# Designing a minibinder against Legionella VirK

A protein surface rich in glycine and polar side chains poses a chemical problem. Its exposed polar groups are already hydrogen-bonded to water, and a binder that covers them must offer something in return. The site considered here, on the VirK protein of Legionella, mixes such groups with acidic and aromatic side chains, mostly on strands and loops.

Target sequence: MNNRLVKSAVLSLLLVYSALGFTDTHRDSVSKEEVNGTFLMHFPAPHNDMANELTVRALGGGKINVSFKLVYPYVVNGELQANSGELSGVASIKGDTAIYSSSEYGQCTITITFVKPGVLSVKQEGTDADCGFGHNVYADGTYYKK

Starting binder, 75 residues: MVIVRLDDGTVVRFDPDNPAERAAVELLRRGLPSPEEIRAIVEALRQSRFAPSRAELERFVAYLERGRPPQIIER

All structures and binding outcomes here are computed, with outcomes judged from predicted interfaces rather than measured. Each round mutates the parent sequence, meaning the best binder so far, and is compared with it.

## The binder's loop and the start of helix 3

Round 1 makes R54M. The binder's R54, in helix 3, lies against target Y105 and G132 and forms a backbone hydrogen bond with G132. The modelled interface deteriorates sharply, and the parent sequence stays. The variant cannot be placed reliably on the target. Methionine keeps a long, flexible chain but lacks the charge, which may matter in this sequence context.

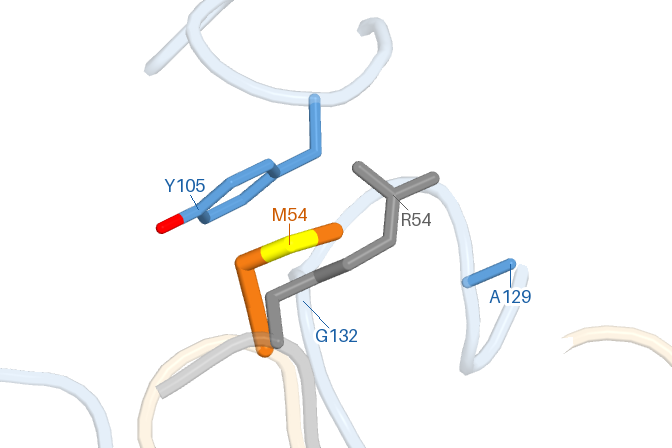
R54M laid onto the parent's pose near target Y105, A129 and G132, with the old side chain gray, the new one orange and target residues blue. Here and below, any dashes link polar atoms that lie close in one sampled model; some don't hold up in repeat predictions, and the text doesn't count them.

Round 2 combines R49P/A51G/A62R. In the binder's loop, R49 grazes target N83 and H135, while A51 makes a backbone hydrogen bond with H135. A62, in helix 3, has no consistent contact. The result is a large predicted loss, so all three are dropped. No dependable binding geometry emerges. Proline restricts a backbone and glycine loosens it, so the loop may be disturbed, but no single mutation can be blamed.

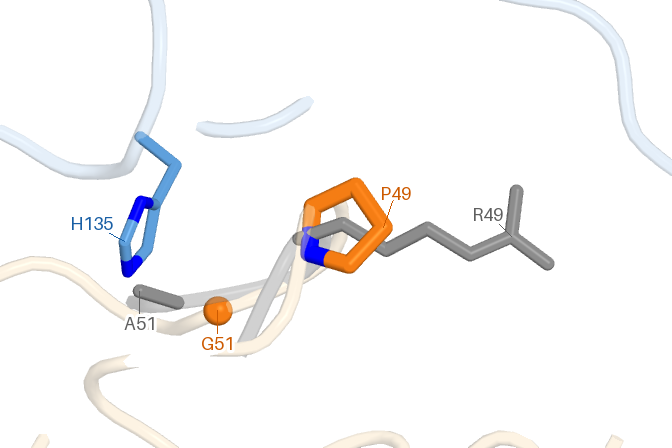
R49P and A51G beside target H135.

Round 3 tests A51S alone, at the alanine whose backbone pairs with target H135. This variant scores below the parent and is set aside. Its position on the target is uncertain. Serine can make the same backbone bond, but perhaps its short hydroxyl group reaches no partner to compensate for leaving water.

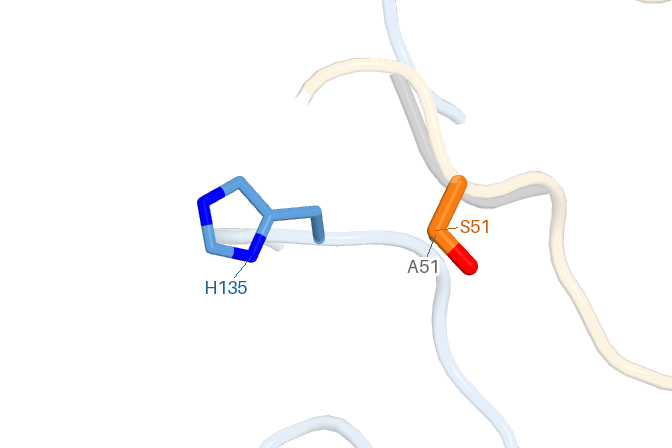
A51S next to target H135.

In round 4, R49I replaces the arginine that brushes target N83 and H135. The variant is expected to be a much weaker binder and is discarded. The prediction finds no settled arrangement for the complex. Such light contacts hardly explain the loss, though a β-branched side chain might alter the loop's shape.

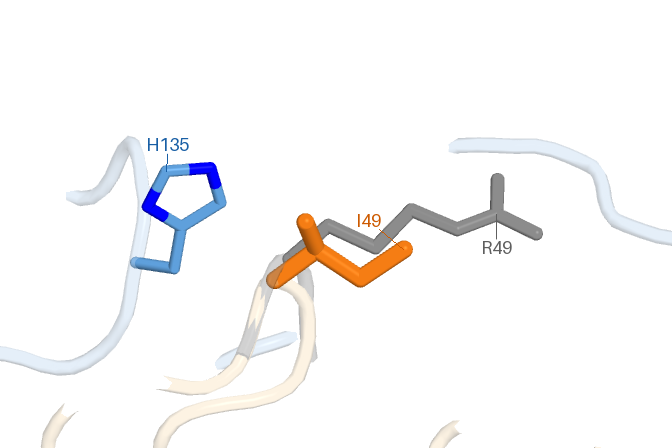
R49I near target H135.

Round 5 introduces S48L/S53F/R54L. The binder's S48 just reaches target H135, S53 rests against F133, and R54 meets Y105 and G132. The combination is predicted to be highly damaging, and the parent is kept. The binder has no trustworthy placement. Bulky hydrophobic groups in place of the serines could crowd the target's loop, although their effects cannot be separated from that of R54L.

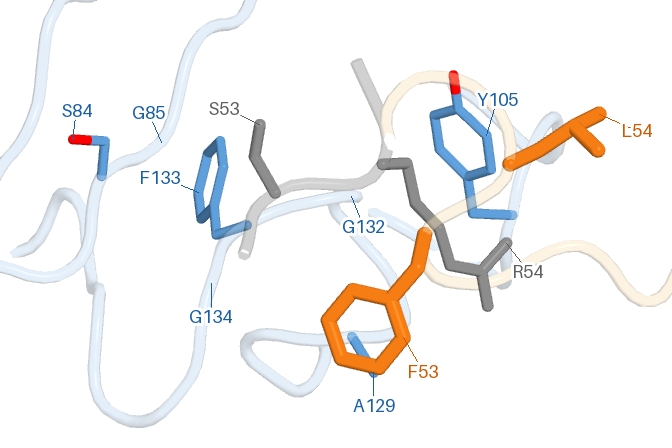
S53F and R54L laid onto the parent's pose, with target S84, G85, Y105 and G132 to G134.

Round 6 makes A55G in helix 3, where the alanine only skims target E86. The mutation is predicted to be tolerated, with essentially no change, and is not carried forward. Glycine has the same marginal contact, suggesting that the methyl group contributes little.

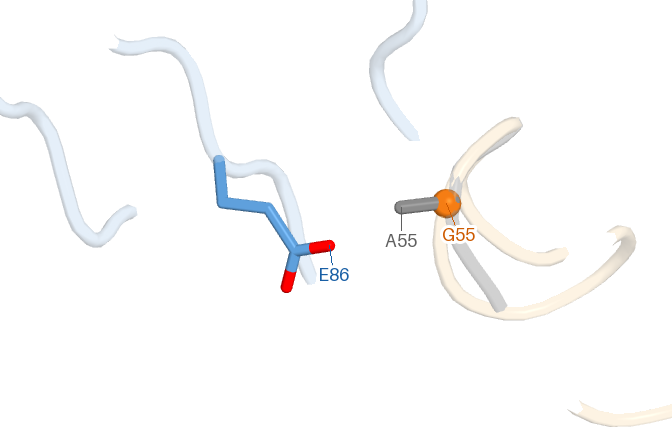
A55G beside target E86.

Round 7 substitutes R49Q, again at the arginine lightly touching target N83 and H135. The variant scores far below the parent, which stays in place. Its binding mode is unresolved. Since polar, unbranched glutamine fares as poorly as isoleucine, branching cannot be the whole explanation. Arginine's charge or length may help in a way the contacts do not reveal.

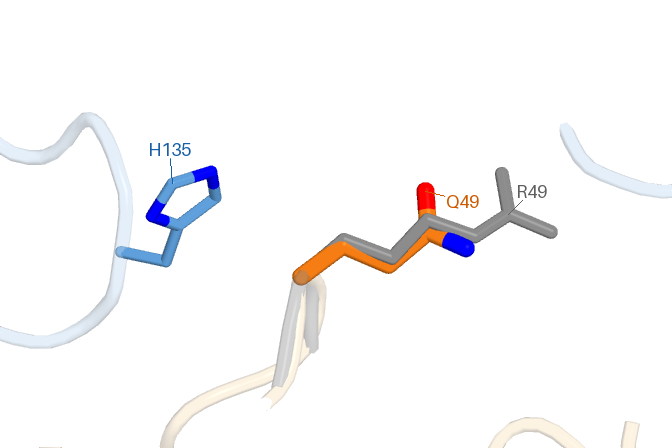
R49Q laid onto the parent's pose near target H135.

## Around target D128, E86 and Y105

Round 8 makes A51R, at the alanine held to target H135 by a backbone hydrogen bond. The modelled interface improves, and this variant becomes the parent sequence. R51 keeps that bond, lies along H135, donates a hydrogen bond to the backbone of target F133 and forms a salt bridge with target D128. Reach and charge probably work together: the long chain covers the histidine while the guanidinium group finds acceptors beyond the range of alanine or serine.

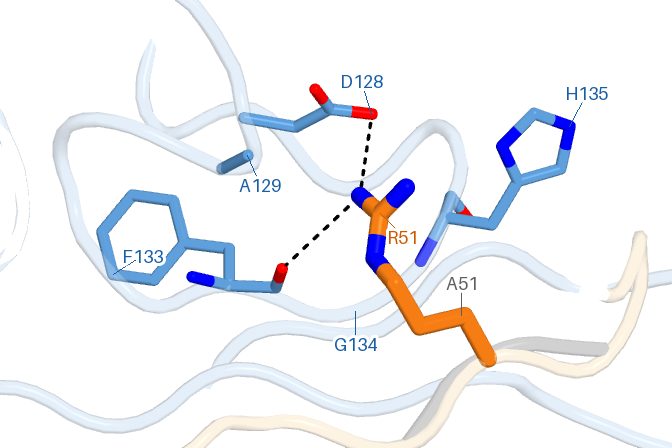
A51R with target D128, A129, F133, G134 and H135.

In round 9, E58G removes a helix 3 glutamate that makes glancing contact with target Y105. This is a predicted gain, and G58 joins R51 in the parent. The glycine has no persistent target contact. Nearby, the binder's S53 gains a hydrogen bond to target E86, while A55 loses its packing against that residue. Removing a negative charge may ease the approach to an acidic surface, or the helix may simply settle differently.

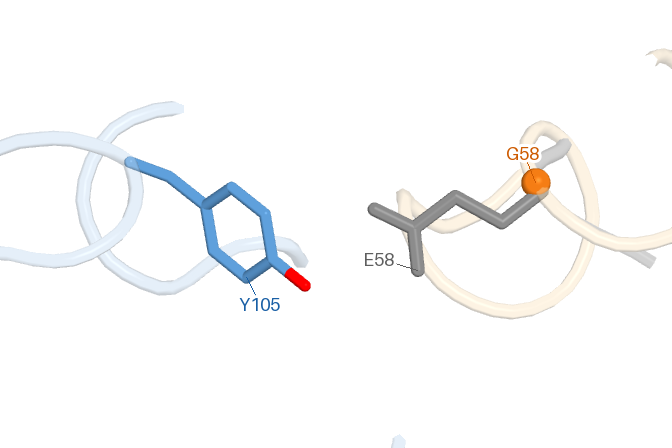
E58G near target Y105.

Round 10 combines R54M/A55P/R75I. The binder's R54 contacts target Y105 and G132, A55 is at the fringe of E86, and R75, in strand 3, forms a salt bridge with target E79. Together they are predicted to be advantageous, and all three enter the parent.

M54 preserves the arginine's packing and its backbone bond with G132. P55 sits against E86, and I75 gives up the salt bridge but makes a backbone hydrogen bond to target N77. The binder's S53 loses its bond to E86, while its E56 is no longer close to that like charge. Proline often suits the first turn of a helix and may stiffen this junction, but no mutation can be credited alone. R54M was very costly in round 1, so its effect evidently depends on the surrounding sequence.

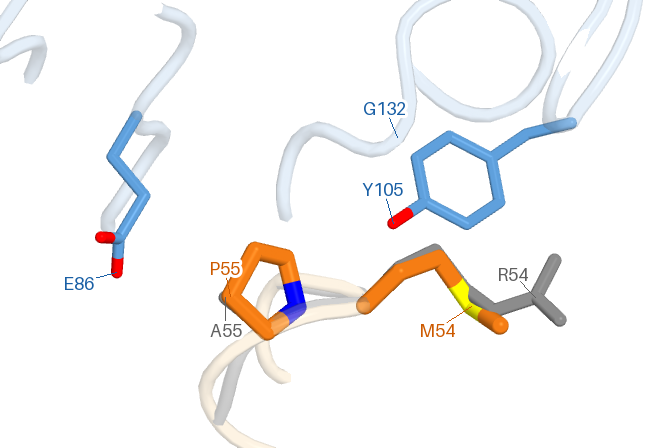
R54M and A55P with target E86, Y105 and G132.

Round 11 makes M54L, changing the methionine that lies against target Y105 and G132. The modelled interface deteriorates severely, and methionine is retained. The leucine variant cannot be positioned with confidence. Both residues are hydrophobic, so shape is the likelier issue: leucine branches where methionine and arginine stay slender.

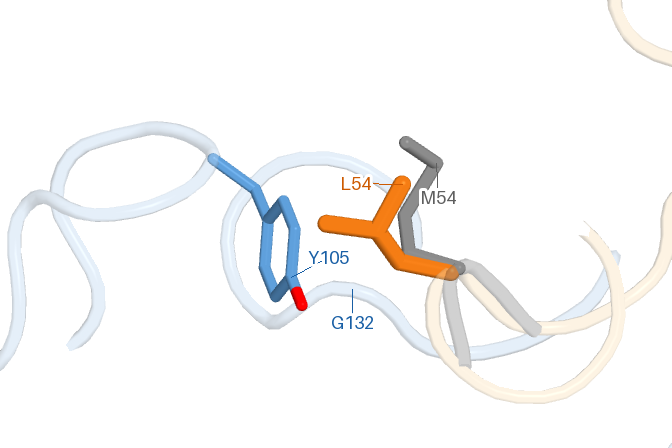
M54L laid onto the parent's pose beside target Y105 and G132.

## Packing along the target's loop and strands

Round 12 tries S53T at the serine resting on target F133. A large predicted loss follows, leaving the parent unchanged. T53 only brushes target S84, G85 and G132 to G134. The binder's M1 loses contact with target Y74 and V76, and P55 shifts from E86 to Y105, while the binder's R13 gains a hydrogen bond to N83. The extra methyl group may be too much for this gap, nudging the whole binder aside.

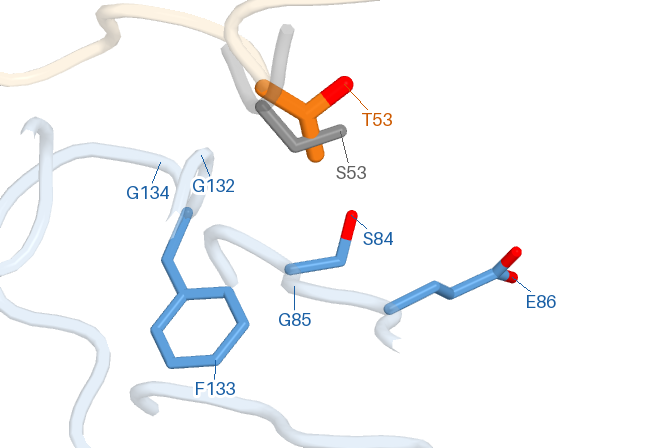
S53T among target S84 to E86 and G132 to G134.

Round 13 makes P52L, at a loop proline with only slight contact to target F133 and G134. The variant is expected to bind far more weakly and is not kept. Leucine touches the same residues just as lightly, but the binder's M1 leaves target Y74 and I75 loses its backbone bond to N77. These distant changes suggest that proline shapes the loop and thereby orients the binder.

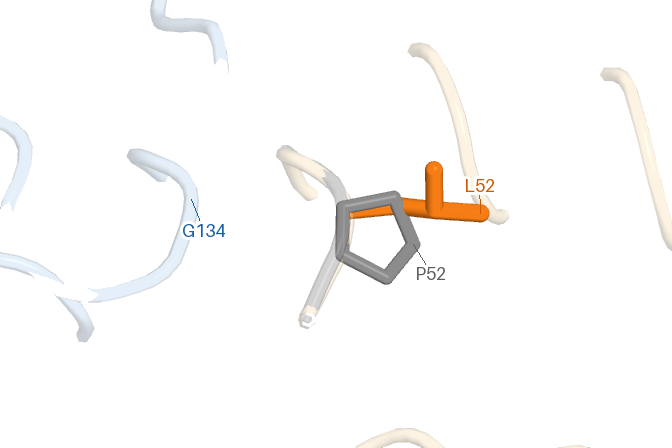
P52L near target G134.

In round 14, F50L replaces the loop phenylalanine that leans on target Y74. It scores well below the parent, a large drop, so F50 stays. No reliable complex is obtained. Leucine is smaller and lacks a flat ring, and probably cannot reproduce the aromatic contact.

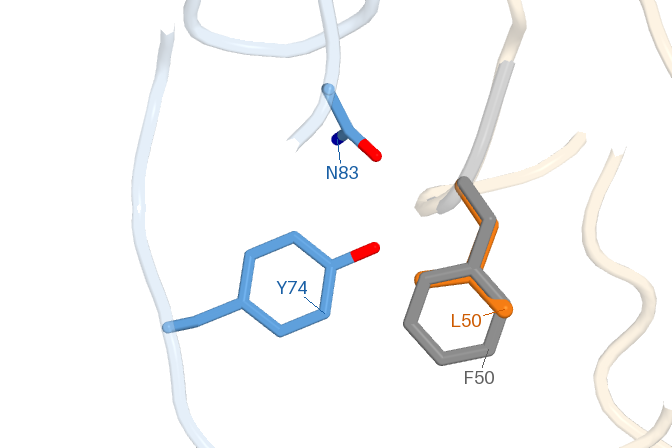
F50L laid onto the parent's pose near target Y74 and N83.

Round 15 makes M54T, at the methionine in contact with target Y105 and G132. The mutation is predicted to be very damaging and is dropped. Where this variant would sit remains unclear. Threonine is short and β-branched, so its result, like leucine's, is consistent with a need for a long, unbranched chain.

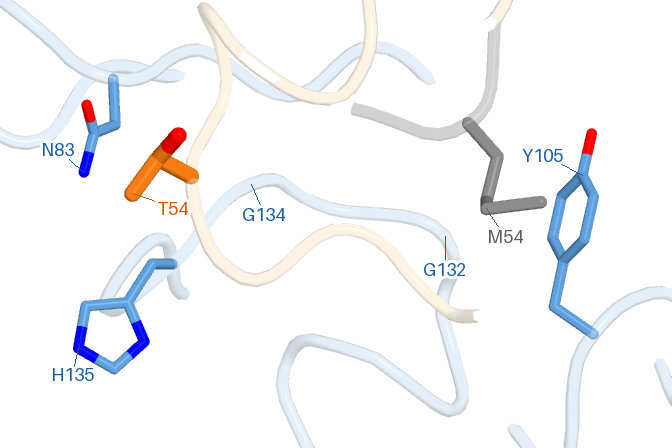
M54T laid onto the parent's pose, with target N83, Y105, G132, G134 and H135.

## Polar contacts at target Q81 and D128

Round 16 tests R13M in the binder's strand 2, where arginine hydrogen-bonds to target Q81 and the backbone of A82. The predicted loss is large, and the parent stands. M13 still touches Q81 but makes neither bond. The binder's M1 also loses target Y74, and R51 loses its bond to the F133 backbone. The arginine's donors probably hold the binder in register, which methionine's side chain cannot do.

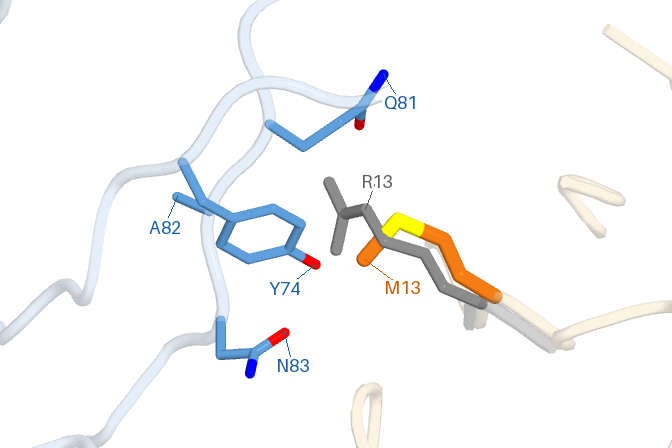
R13M with target Y74, Q81, A82 and N83.

Round 17 makes R51Y, replacing the arginine that engages target D128, F133 and H135. The variant is expected to be a weaker binder, so R51 remains. Y51 hydrogen-bonds to D128, covers G134 and H135, and keeps the backbone bond with H135, but lacks the salt bridge and the bond to F133. Elsewhere, the binder's I75 gains contact with target Q81, and R49 loses a backbone bond to N83. A neutral hydroxyl seems only a partial substitute for the guanidinium group.

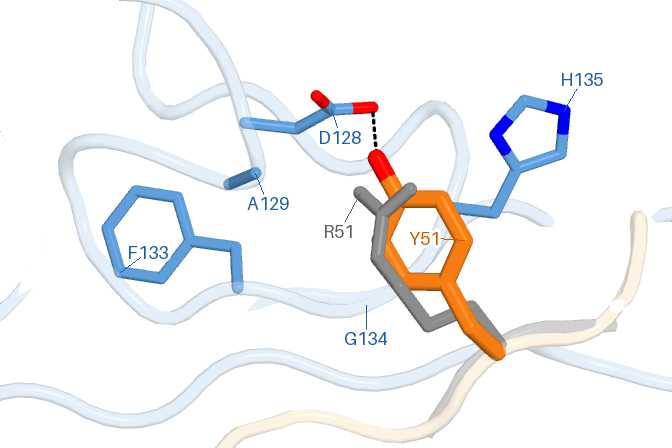
R51Y with target D128, A129, F133, G134 and H135.

## What VirK asks of a binder

The best design is the one from round 10, carrying A51R/R54M/A55P/E58G/R75I. It scores far above the starting binder, and its interface is predicted with confidence.

Final binder: MVIVRLDDGTVVRFDPDNPAERAAVELLRRGLPSPEEIRAIVEALRQSRFRPSMPELGRFVAYLERGRPPQIIEI

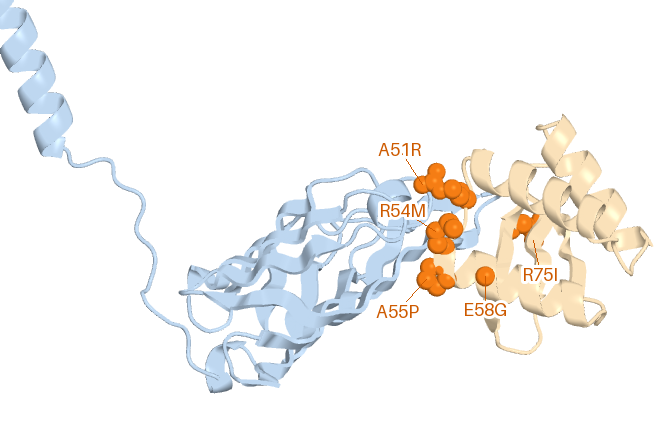
The whole final complex, with the target pale blue, the binder pale orange and side chains that differ from the start as orange spheres.

The predictions favor a closely fitted binder loop flanked by polar anchors. Arginine suits binder position 51, where it reaches target D128 and the F133 backbone, and position 13, where it bonds to Q81 and A82. Between them, the models prefer an aromatic ring at 50 against target Y74, proline at 52 and a small serine at 53 against F133. Position 54 appears to need a long, unbranched chain against Y105 and G132, with methionine supported only in the final context. Arginine is also favored at 49, although its contacts do not show why.

The binder's M1 against target Y74, V76 and Q81, and its R59 paired with E86, complete the modelled interface but were never varied. P55 and I75 are supported only as part of a combination.

The predictions argue against added bulk at binder position 53, branching at 54, glutamate at 58 and neutral replacements for the arginines at 13, 49 and 51. They also caution against treating a light contact as a free position, since changes at 49 and 52 bring large predicted losses.